The surface this antibody Fv covers is mostly helical: a hydrophobic patch of phenylalanine, proline, methionine and valine, with glutamates and a lysine around it. It belongs to HypA, a hydrogenase maturation nickel metallochaperone from a Rhodospirillaceae bacterium.

Target sequence: MHEVSLCESILKILEKKAQEDGFSQVVKVQLTVGEYSGACQESMAFCFPMVAKGTLAEGAELEFQSVEGTDLRVSKLEVG

Starting design: VH: EVQLVESGGGLVQPKGSLKLSCAASGFTFSKNWMNWVRQAPGKGLEWVARISSKSQNYVTYYADSVKDRFTISRDDSQSMLYLQMNNLKTEDTAMYYCVRSLFDYWGQGTSVTVSS VL: DIQMTQSPASLSASVGETVTITCRASGNVDIFLAWFQQKQGKSPQLLVYNANKLEDGVPSRFSGSGSGTQYSLKINSLQPEDFGSYYCQHLAPTSTTFGGGTKLEIK

Structure prediction before any mutation:
Amino acid sequence: MHEVSLCESILKILEKKAQEDGFSQVVKVQLTVGEYSGACQESMAFCFPMVAKGTLAEGAELEFQSVEGTDLRVSKLEVG
Amino acid sequence: EVQLVESGGGLVQPKGSLKLSCAASGFTFSKNWMNWVRQAPGKGLEWVARISSKSQNYVTYYADSVKDRFTISRDDSQSMLYLQMNNLKTEDTAMYYCVRSLFDYWGQGTSVTVSS
Amino acid sequence: DIQMTQSPASLSASVGETVTITCRASGNVDIFLAWFQQKQGKSPQLLVYNANKLEDGVPSRFSGSGSGTQYSLKINSLQPEDFGSYYCQHLAPTSTTFGGGTKLEIK
Repeated sequence: MHEVSLCESILKILEKKAQEDGFSQVVKVQLTVGEYSGACQESMAFCFPMVAKGTLAEGAELEFQSVEGTDLRVSKLEVG
Repeated sequence: EVQLVESGGGLVQPKGSLKLSCAASGFTFSKNWMNWVRQAPGKGLEWVARISSKSQNYVTYYADSVKDRFTISRDDSQSMLYLQMNNLKTEDTAMYYCVRSLFDYWGQGTSVTVSS
Repeated sequence: DIQMTQSPASLSASVGETVTITCRASGNVDIFLAWFQQKQGKSPQLLVYNANKLEDGVPSRFSGSGSGTQYSLKINSLQPEDFGSYYCQHLAPTSTTFGGGTKLEIK
């Protein structure tokens, strides 16, 4: 499933950011999602909790900000 | 501690109706998708319905066997999950479980018997 | 919807043996496969999630494996408390499917 790969990529970004900034828990992730990015927000919201179980992002809320275009990026984090 | 406590089961005649409830505690209910799973006596597990979280606008999904007869709903202010069951059939006889989104926590179940 | 064919339907084994239960999917399930144990009169309990990840508190003698359409649950060094029923499960956004179950009896 395309959304599984996207969620795994997001998790890698979070892990890298955690190393750089010294946090160990993610509470909330905001994604900016372009309408032409190919990402299905509902499927990602379903997949992310499963991919994140047992990781620094376990239990983290996934929030979407829709925009025009193809952008797909992590735009905001809340850490614990 | 995560707790899920089902209620509202009982004996009902075919074509009757029954509403099940599940009281949730120990976690942020509004952030979790919720499910109903049933198990007929001596049989396996059957998923019944799912409702998404508040952030996903409470979208509902149903097994084909219950579609158009059952309605899943929730009240996040009271941390309650519901299953309205209409036009009941004998094959709906089962233990009904309230289950949290990752299937990591299950209630103890409430028994529904549909019999003439 | 994906159908899950679980085998065997029943299994007898002695304490200390290693047993394997299999689950075949009618289509690719990615990593969204789980295994549950249900003891008689009790609610199911999650054993393995995402095909091969062990739920906290589950003994290390349990393990999951597989990919694509073929998945297995392995129980090493079977203990008396392991008897009961086992179910595989596929999770998808719009539905969930359980296998038919395997009843494990201790000789």

Numbering is sequential along each chain, with binder residues marked VH or VL. Every structure and effect on binding here is a computational prediction, not a measurement.

## Candidate 1: VL 30 and 50

VL aspartate 30 and asparagine 50 both change to phenylalanine. The originals hydrogen-bond to the target backbone at Met1 and Met50, respectively. Bearing these substitutions, the binder is predicted to bind less strongly.

VL Phe50 lies against target Val4, Met50 and Val51, but VL Phe30 only grazes Met1, and VH Lys31 loses its salt bridge to target Glu61. The new packing probably cannot repay the lost polar bonds. The start remains the running best.

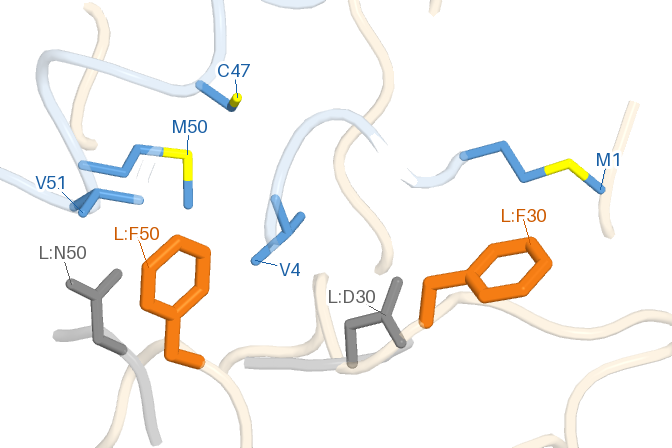
VL aspartate 30 and asparagine 50 to phenylalanine, old side chains gray and new orange, with target Met1, Val4 and Met50 in blue. Each close-up shows one of several predicted models, with close polar atoms joined by dashes; the text follows the consensus of the predictions, so the two can differ.

## Candidate 2: VL 92

The edit is VL alanine 92 to asparagine, at a CDR-L3 position that just brushes target Phe46. The variant is expected to roughly keep its affinity. Asparagine makes the same marginal contact, suggesting this side chain contributes little, and alanine stays.

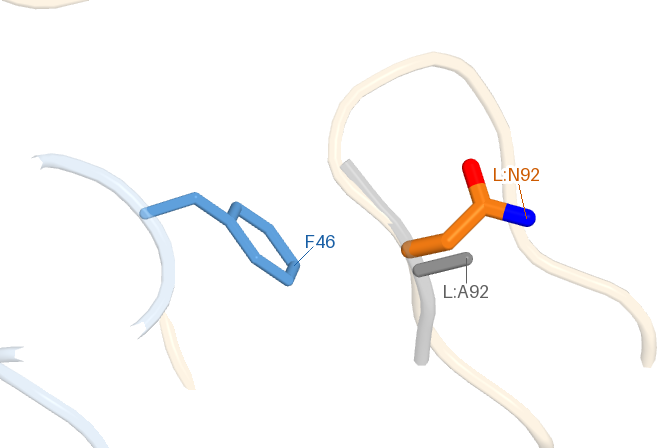
VL alanine 92 to asparagine, beside target Phe46.

## Candidate 3: VL 32 and 49

VL phenylalanine 32, resting on target Val4, Cys47 and Met50, changes to asparagine, and VL tyrosine 49, against target Lys53, to histidine. For binding, the pair is computed to be harmful and is dropped.

Both replacements only skim the target, and VL Asp30 loses its hydrogen bond to target Met1. Smaller, more polar side chains likely leave this surface poorly covered.

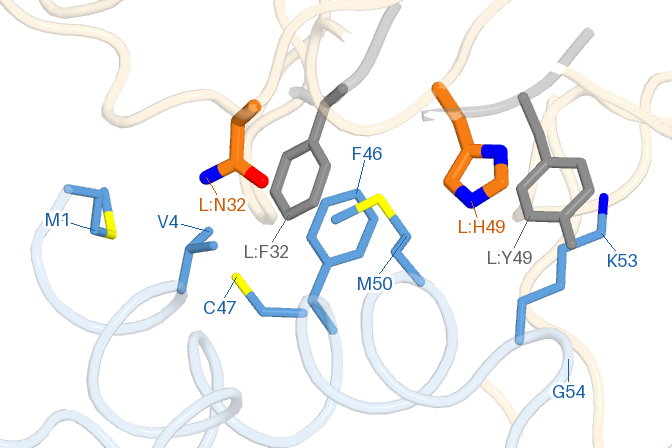
VL phenylalanine 32 to asparagine and tyrosine 49 to histidine, with target Val4, Cys47, Met50 and Lys53.

## Candidate 4: VL 49 and 92

VL tyrosine 49 to isoleucine comes with VL alanine 92 to serine. The tyrosine leans on target Lys53, while the alanine hardly reaches Phe46. Against the running best, these edits are predicted to leave a poorer binder, so neither is kept.

VL Ile49 has no lasting contact and VL Ser92 stays peripheral. The polar links to target Glu61 and Met1 also disappear. Isoleucine may lack the reach of the ring.

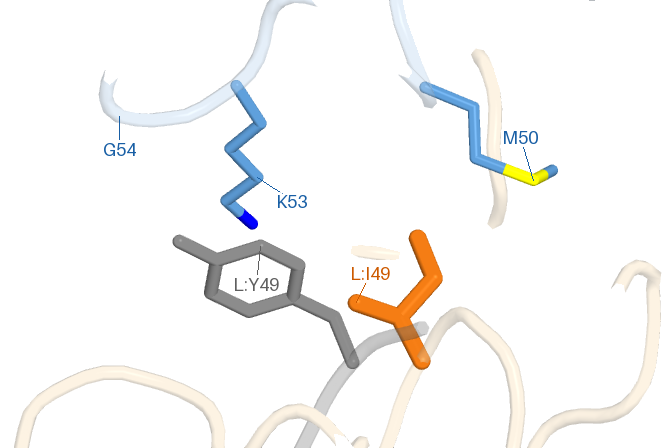
VL tyrosine 49 to isoleucine, with target Met50, Lys53 and Gly54.

## Candidate 5: VL 49 and 50

VL tyrosine 49 changes to arginine and VL asparagine 50 to aspartate, replacing the partners of target Lys53 and the Met50 backbone. From what the model says, this likely diminishes binding severely, and the pair is discarded.

No reliable pose emerges, so contacts cannot explain the result. Possibly arginine repels the lysine, while aspartate cannot donate a hydrogen bond as asparagine can.

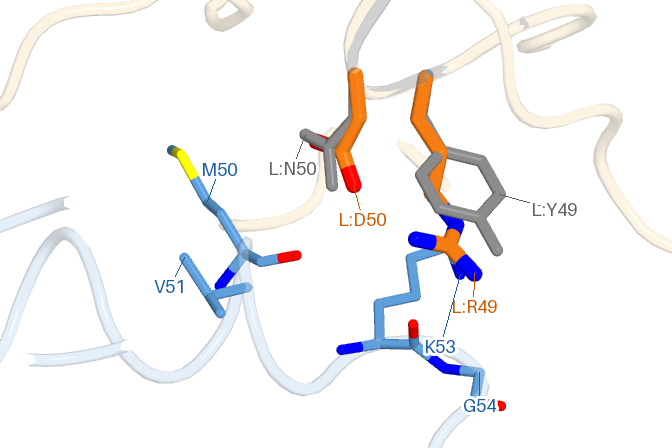
VL tyrosine 49 to arginine and asparagine 50 to aspartate, laid onto the earlier design's pose near target Met50 and Lys53.

## Candidate 6: VL 32

VL phenylalanine 32 to leucine replaces the CDR-L1 ring touching target Val4, Cys47 and Met50. With this substitution, the binder is predicted to bind more strongly and becomes the running best.

Leucine holds on to Val4 and Met50 but gives up Cys47. The contacts alone do not explain the gain, though a smaller side chain that is still hydrophobic may fit more comfortably.

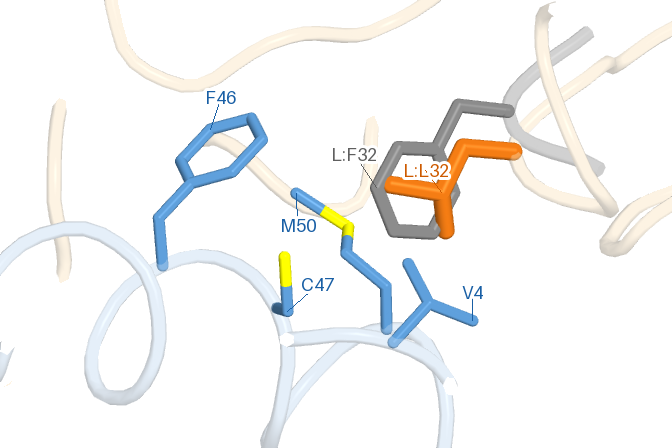
VL phenylalanine 32 to leucine, with target Val4, Cys47 and Met50.

## Candidate 7: VH 102

VH leucine 102, which sits in CDR-H3 against target Pro49 and Met50, changes to phenylalanine. The variant loses a great deal of predicted affinity, so leucine stays. The ring touches the same two residues, leaving the cause unclear, but it may be too bulky here.

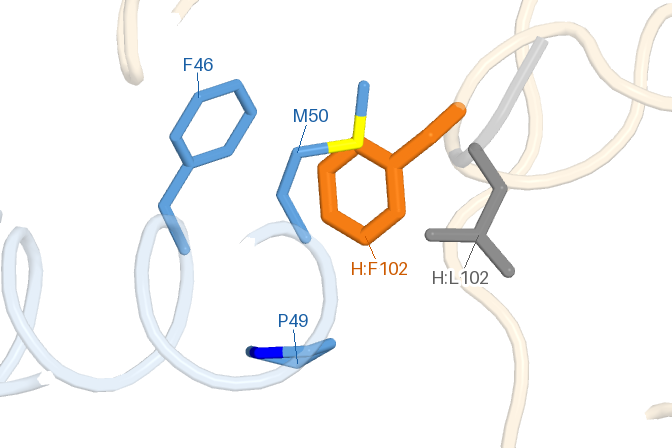
VH leucine 102 to phenylalanine, with target Phe46, Pro49 and Met50.

## Candidate 8: VH 102 and VL 31

VH leucine 102 to phenylalanine now comes with VL isoleucine 31 to phenylalanine. The leucine covers target Pro49 and Met50, the isoleucine target Val4. The combination is modelled as very harmful to binding and is set aside.

VH Phe102 keeps both partners, but VL Phe31 finds no stable contact and VL Leu91 loses target Met50. The second ring evidently does not rescue the first.

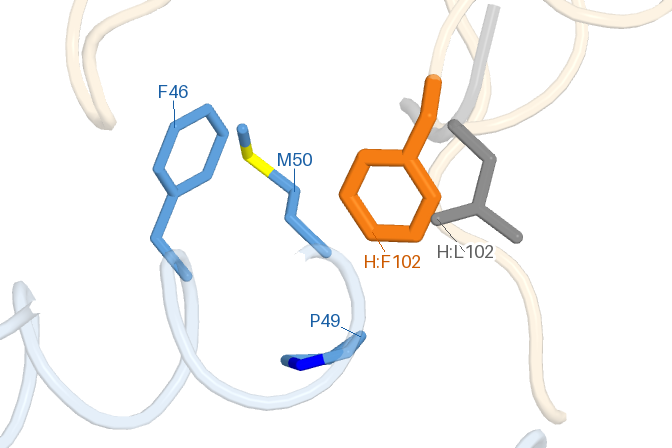
VH leucine 102 to phenylalanine in this candidate, near target Phe46, Pro49 and Met50.

## Candidate 9: VH 102

VH leucine 102 to tryptophan puts a larger ring at the contact with target Pro49 and Met50. The prediction is a poorer binder than the running best, which stands.

Tryptophan reaches both residues, but VH Asp104 loses its salt bridge to target Lys53, and VL Leu91 leaves target Met50. Since the smaller phenylalanine fares worse, shape probably matters as well as size.

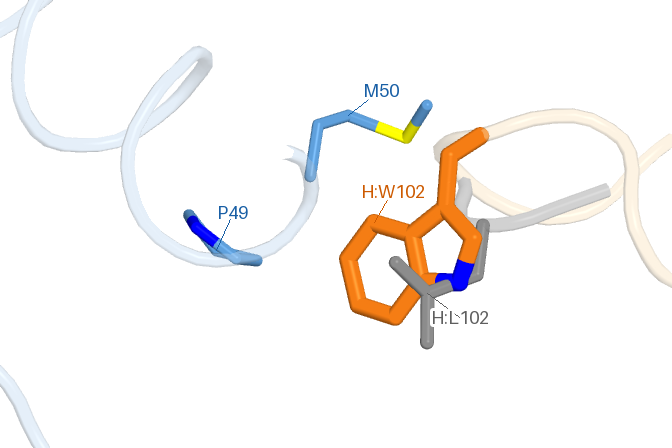
VH leucine 102 to tryptophan, with target Pro49 and Met50.

## Candidate 10: VH 59 and VL 91

VH valine 59, glancing off target Glu42 from CDR-H2, changes to asparagine. VL leucine 91, on target Phe46 and Met50, changes to proline. According to the model, this likely enhances binding, and both edits carry forward.

VH Asn59 presses against Glu42 and hydrogen-bonds to it, while VL Pro91 retains leucine's partners. An amide plausibly suits the carboxylate better than valine does, although either edit could contribute.

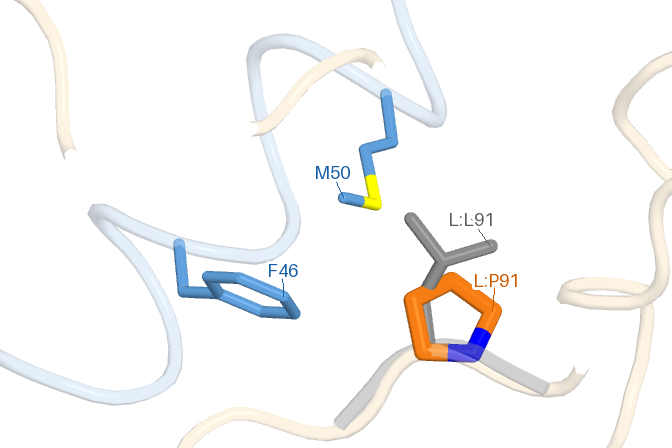
VL leucine 91 to proline, with target Phe46 and Met50.

## Candidate 11: VL 49 and 91

VL tyrosine 49, alongside target Lys53, changes to tryptophan, and VL proline 91, on target Phe46 and Met50, returns to leucine. Bearing both, the binder is expected to bind less strongly, and the running best holds.

Both positions keep their partners, so the contacts offer no explanation, and neither edit can be singled out.

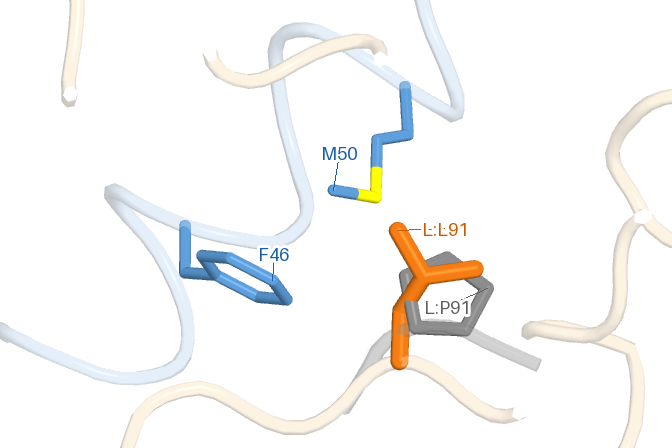
VL proline 91 to leucine, with target Phe46 and Met50.

## Candidate 12: VH 56 and 101

VH glutamine 56 to arginine is paired with VH serine 101 to leucine. The glutamine meets target Ala45, and the serine lightly touches target Phe46 and Met50. The variant gains predicted affinity and becomes the running best.

VH Arg56 spans target Gln41, Glu42 and Ala45, forming a salt bridge with Glu42. VH Leu101 settles onto target Phe46, Pro49 and Met50. Charge pairing and hydrophobic burial may both help, in unknown shares.

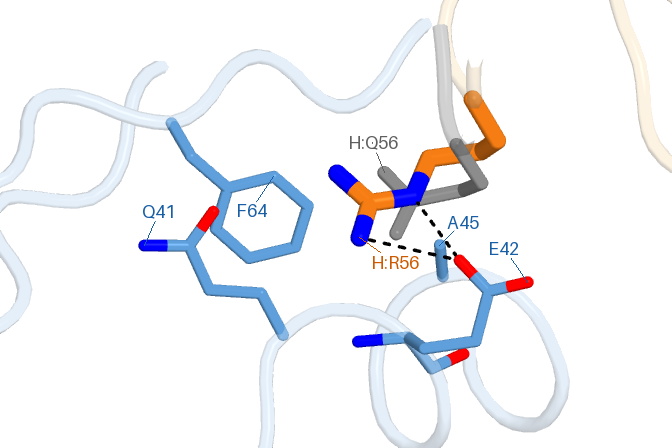
VH glutamine 56 to arginine, with target Gln41, Glu42 and Ala45.

## Candidate 13: VL 91

VL proline 91 to alanine trims the residue against target Phe46 and Met50. For binding, the edit is computed to be about neutral, and proline stays. Alanine maintains both contacts, suggesting that a compact side chain suffices without proline's ring.

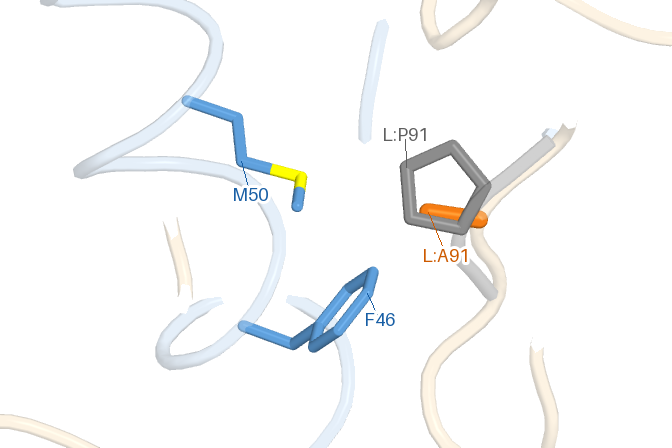
VL proline 91 to alanine, with target Phe46 and Met50.

## Candidate 14: VH 102 and VL 93

VH leucine 102, on target Pro49 and Met50, changes to isoleucine. VL proline 93, on target Met1, Ser43 and Phe46, changes to leucine. Against the running best, binding is predicted to be essentially unchanged, and neither edit is adopted.

VH Ile102 keeps the same partners, while VL Leu93 trades target Met1 for Glu42. VH Asp104 loses its salt bridge and VL Pro91 loses target Phe46, so gains and losses may cancel.

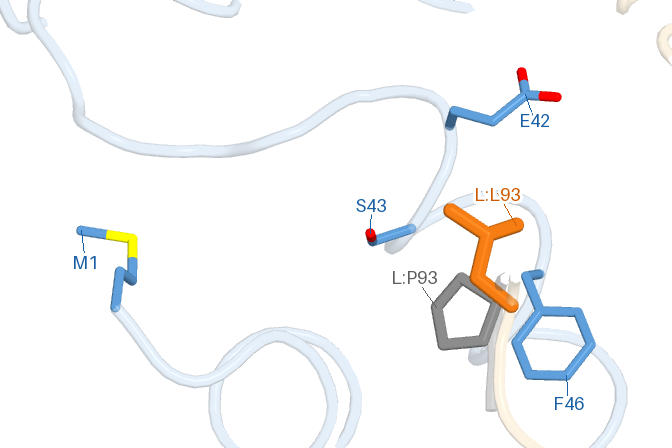
VL proline 93 to leucine, with target Met1, Glu42, Ser43 and Phe46.

## Candidate 15: VH 102 and VL 49

VH leucine 102 to isoleucine joins VL tyrosine 49 to arginine, at the contacts with target Pro49 and Met50 and with Lys53, respectively. The model suggests this diminishes binding, and the pair is dropped.

VH Ile102 adds target Lys53, and VL Arg49 lies along that lysine, hydrogen-bonding to its backbone. However, VH Lys31 loses its salt bridge, VH Tyr61 its packing against target Glu42, and VL Leu32 its contact with target Met50. Those losses probably outweigh the additions.

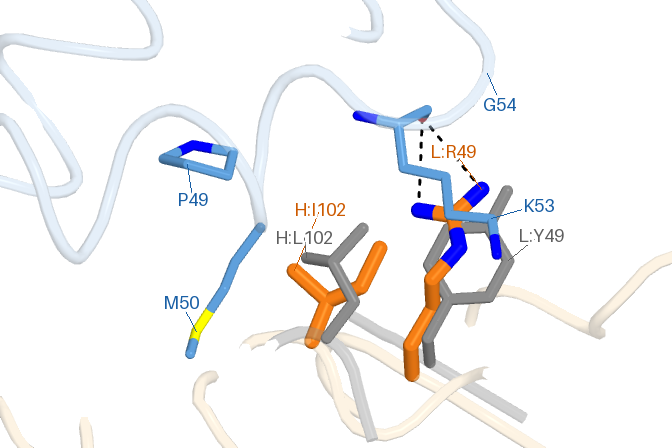
VH leucine 102 to isoleucine and VL tyrosine 49 to arginine, with target Pro49, Met50 and Lys53.

## What HypA wants from a binder

Candidate 12 is the overall best, with a confidently modelled interface and far better predicted binding than the start. It carries VH Arg56, Asn59 and Leu101, and VL Leu32 and Pro91.

Final design: VH: EVQLVESGGGLVQPKGSLKLSCAASGFTFSKNWMNWVRQAPGKGLEWVARISSKSRNYNTYYADSVKDRFTISRDDSQSMLYLQMNNLKTEDTAMYYCVRLLFDYWGQGTSVTVSS VL: DIQMTQSPASLSASVGETVTITCRASGNVDILLAWFQQKQGKSPQLLVYNANKLEDGVPSRFSGSGSGTQYSLKINSLQPEDFGSYYCQHPAPTSTTFGGGTKLEIK

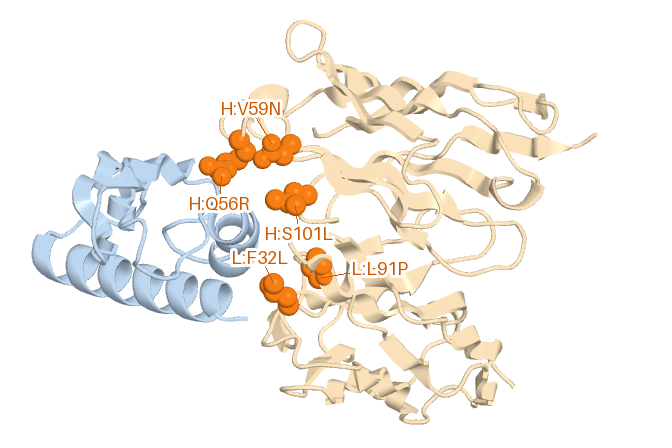
The final complex, target pale blue and binder pale orange, with side chains that differ from the start as orange spheres.

The predictions favor aliphatic side chains over target Val4, Phe46, Pro49 and Met50: leucines at VH 101, VH 102 and VL 32, isoleucine at VL 31, and proline or alanine at VL 91. VH Trp33, VH Arg50 and VL Pro93 help cover Phe46.

Around that patch, they favor polar partners: VH Arg56, Asn59 and Tyr61 for target Glu42, VH Lys31 for target Glu61, and VH Asp104 and VL Glu55 for target Lys53, with VL Tyr49 alongside. VL Asp30 and Asn50 supply hydrogen bonds to the target backbone.

They argue most directly against aromatic rings at VH 102. On the less certain evidence of paired edits, they also discourage replacing VL Tyr49, making VL 32 polar, or trading those backbone hydrogen bonds for hydrophobic bulk.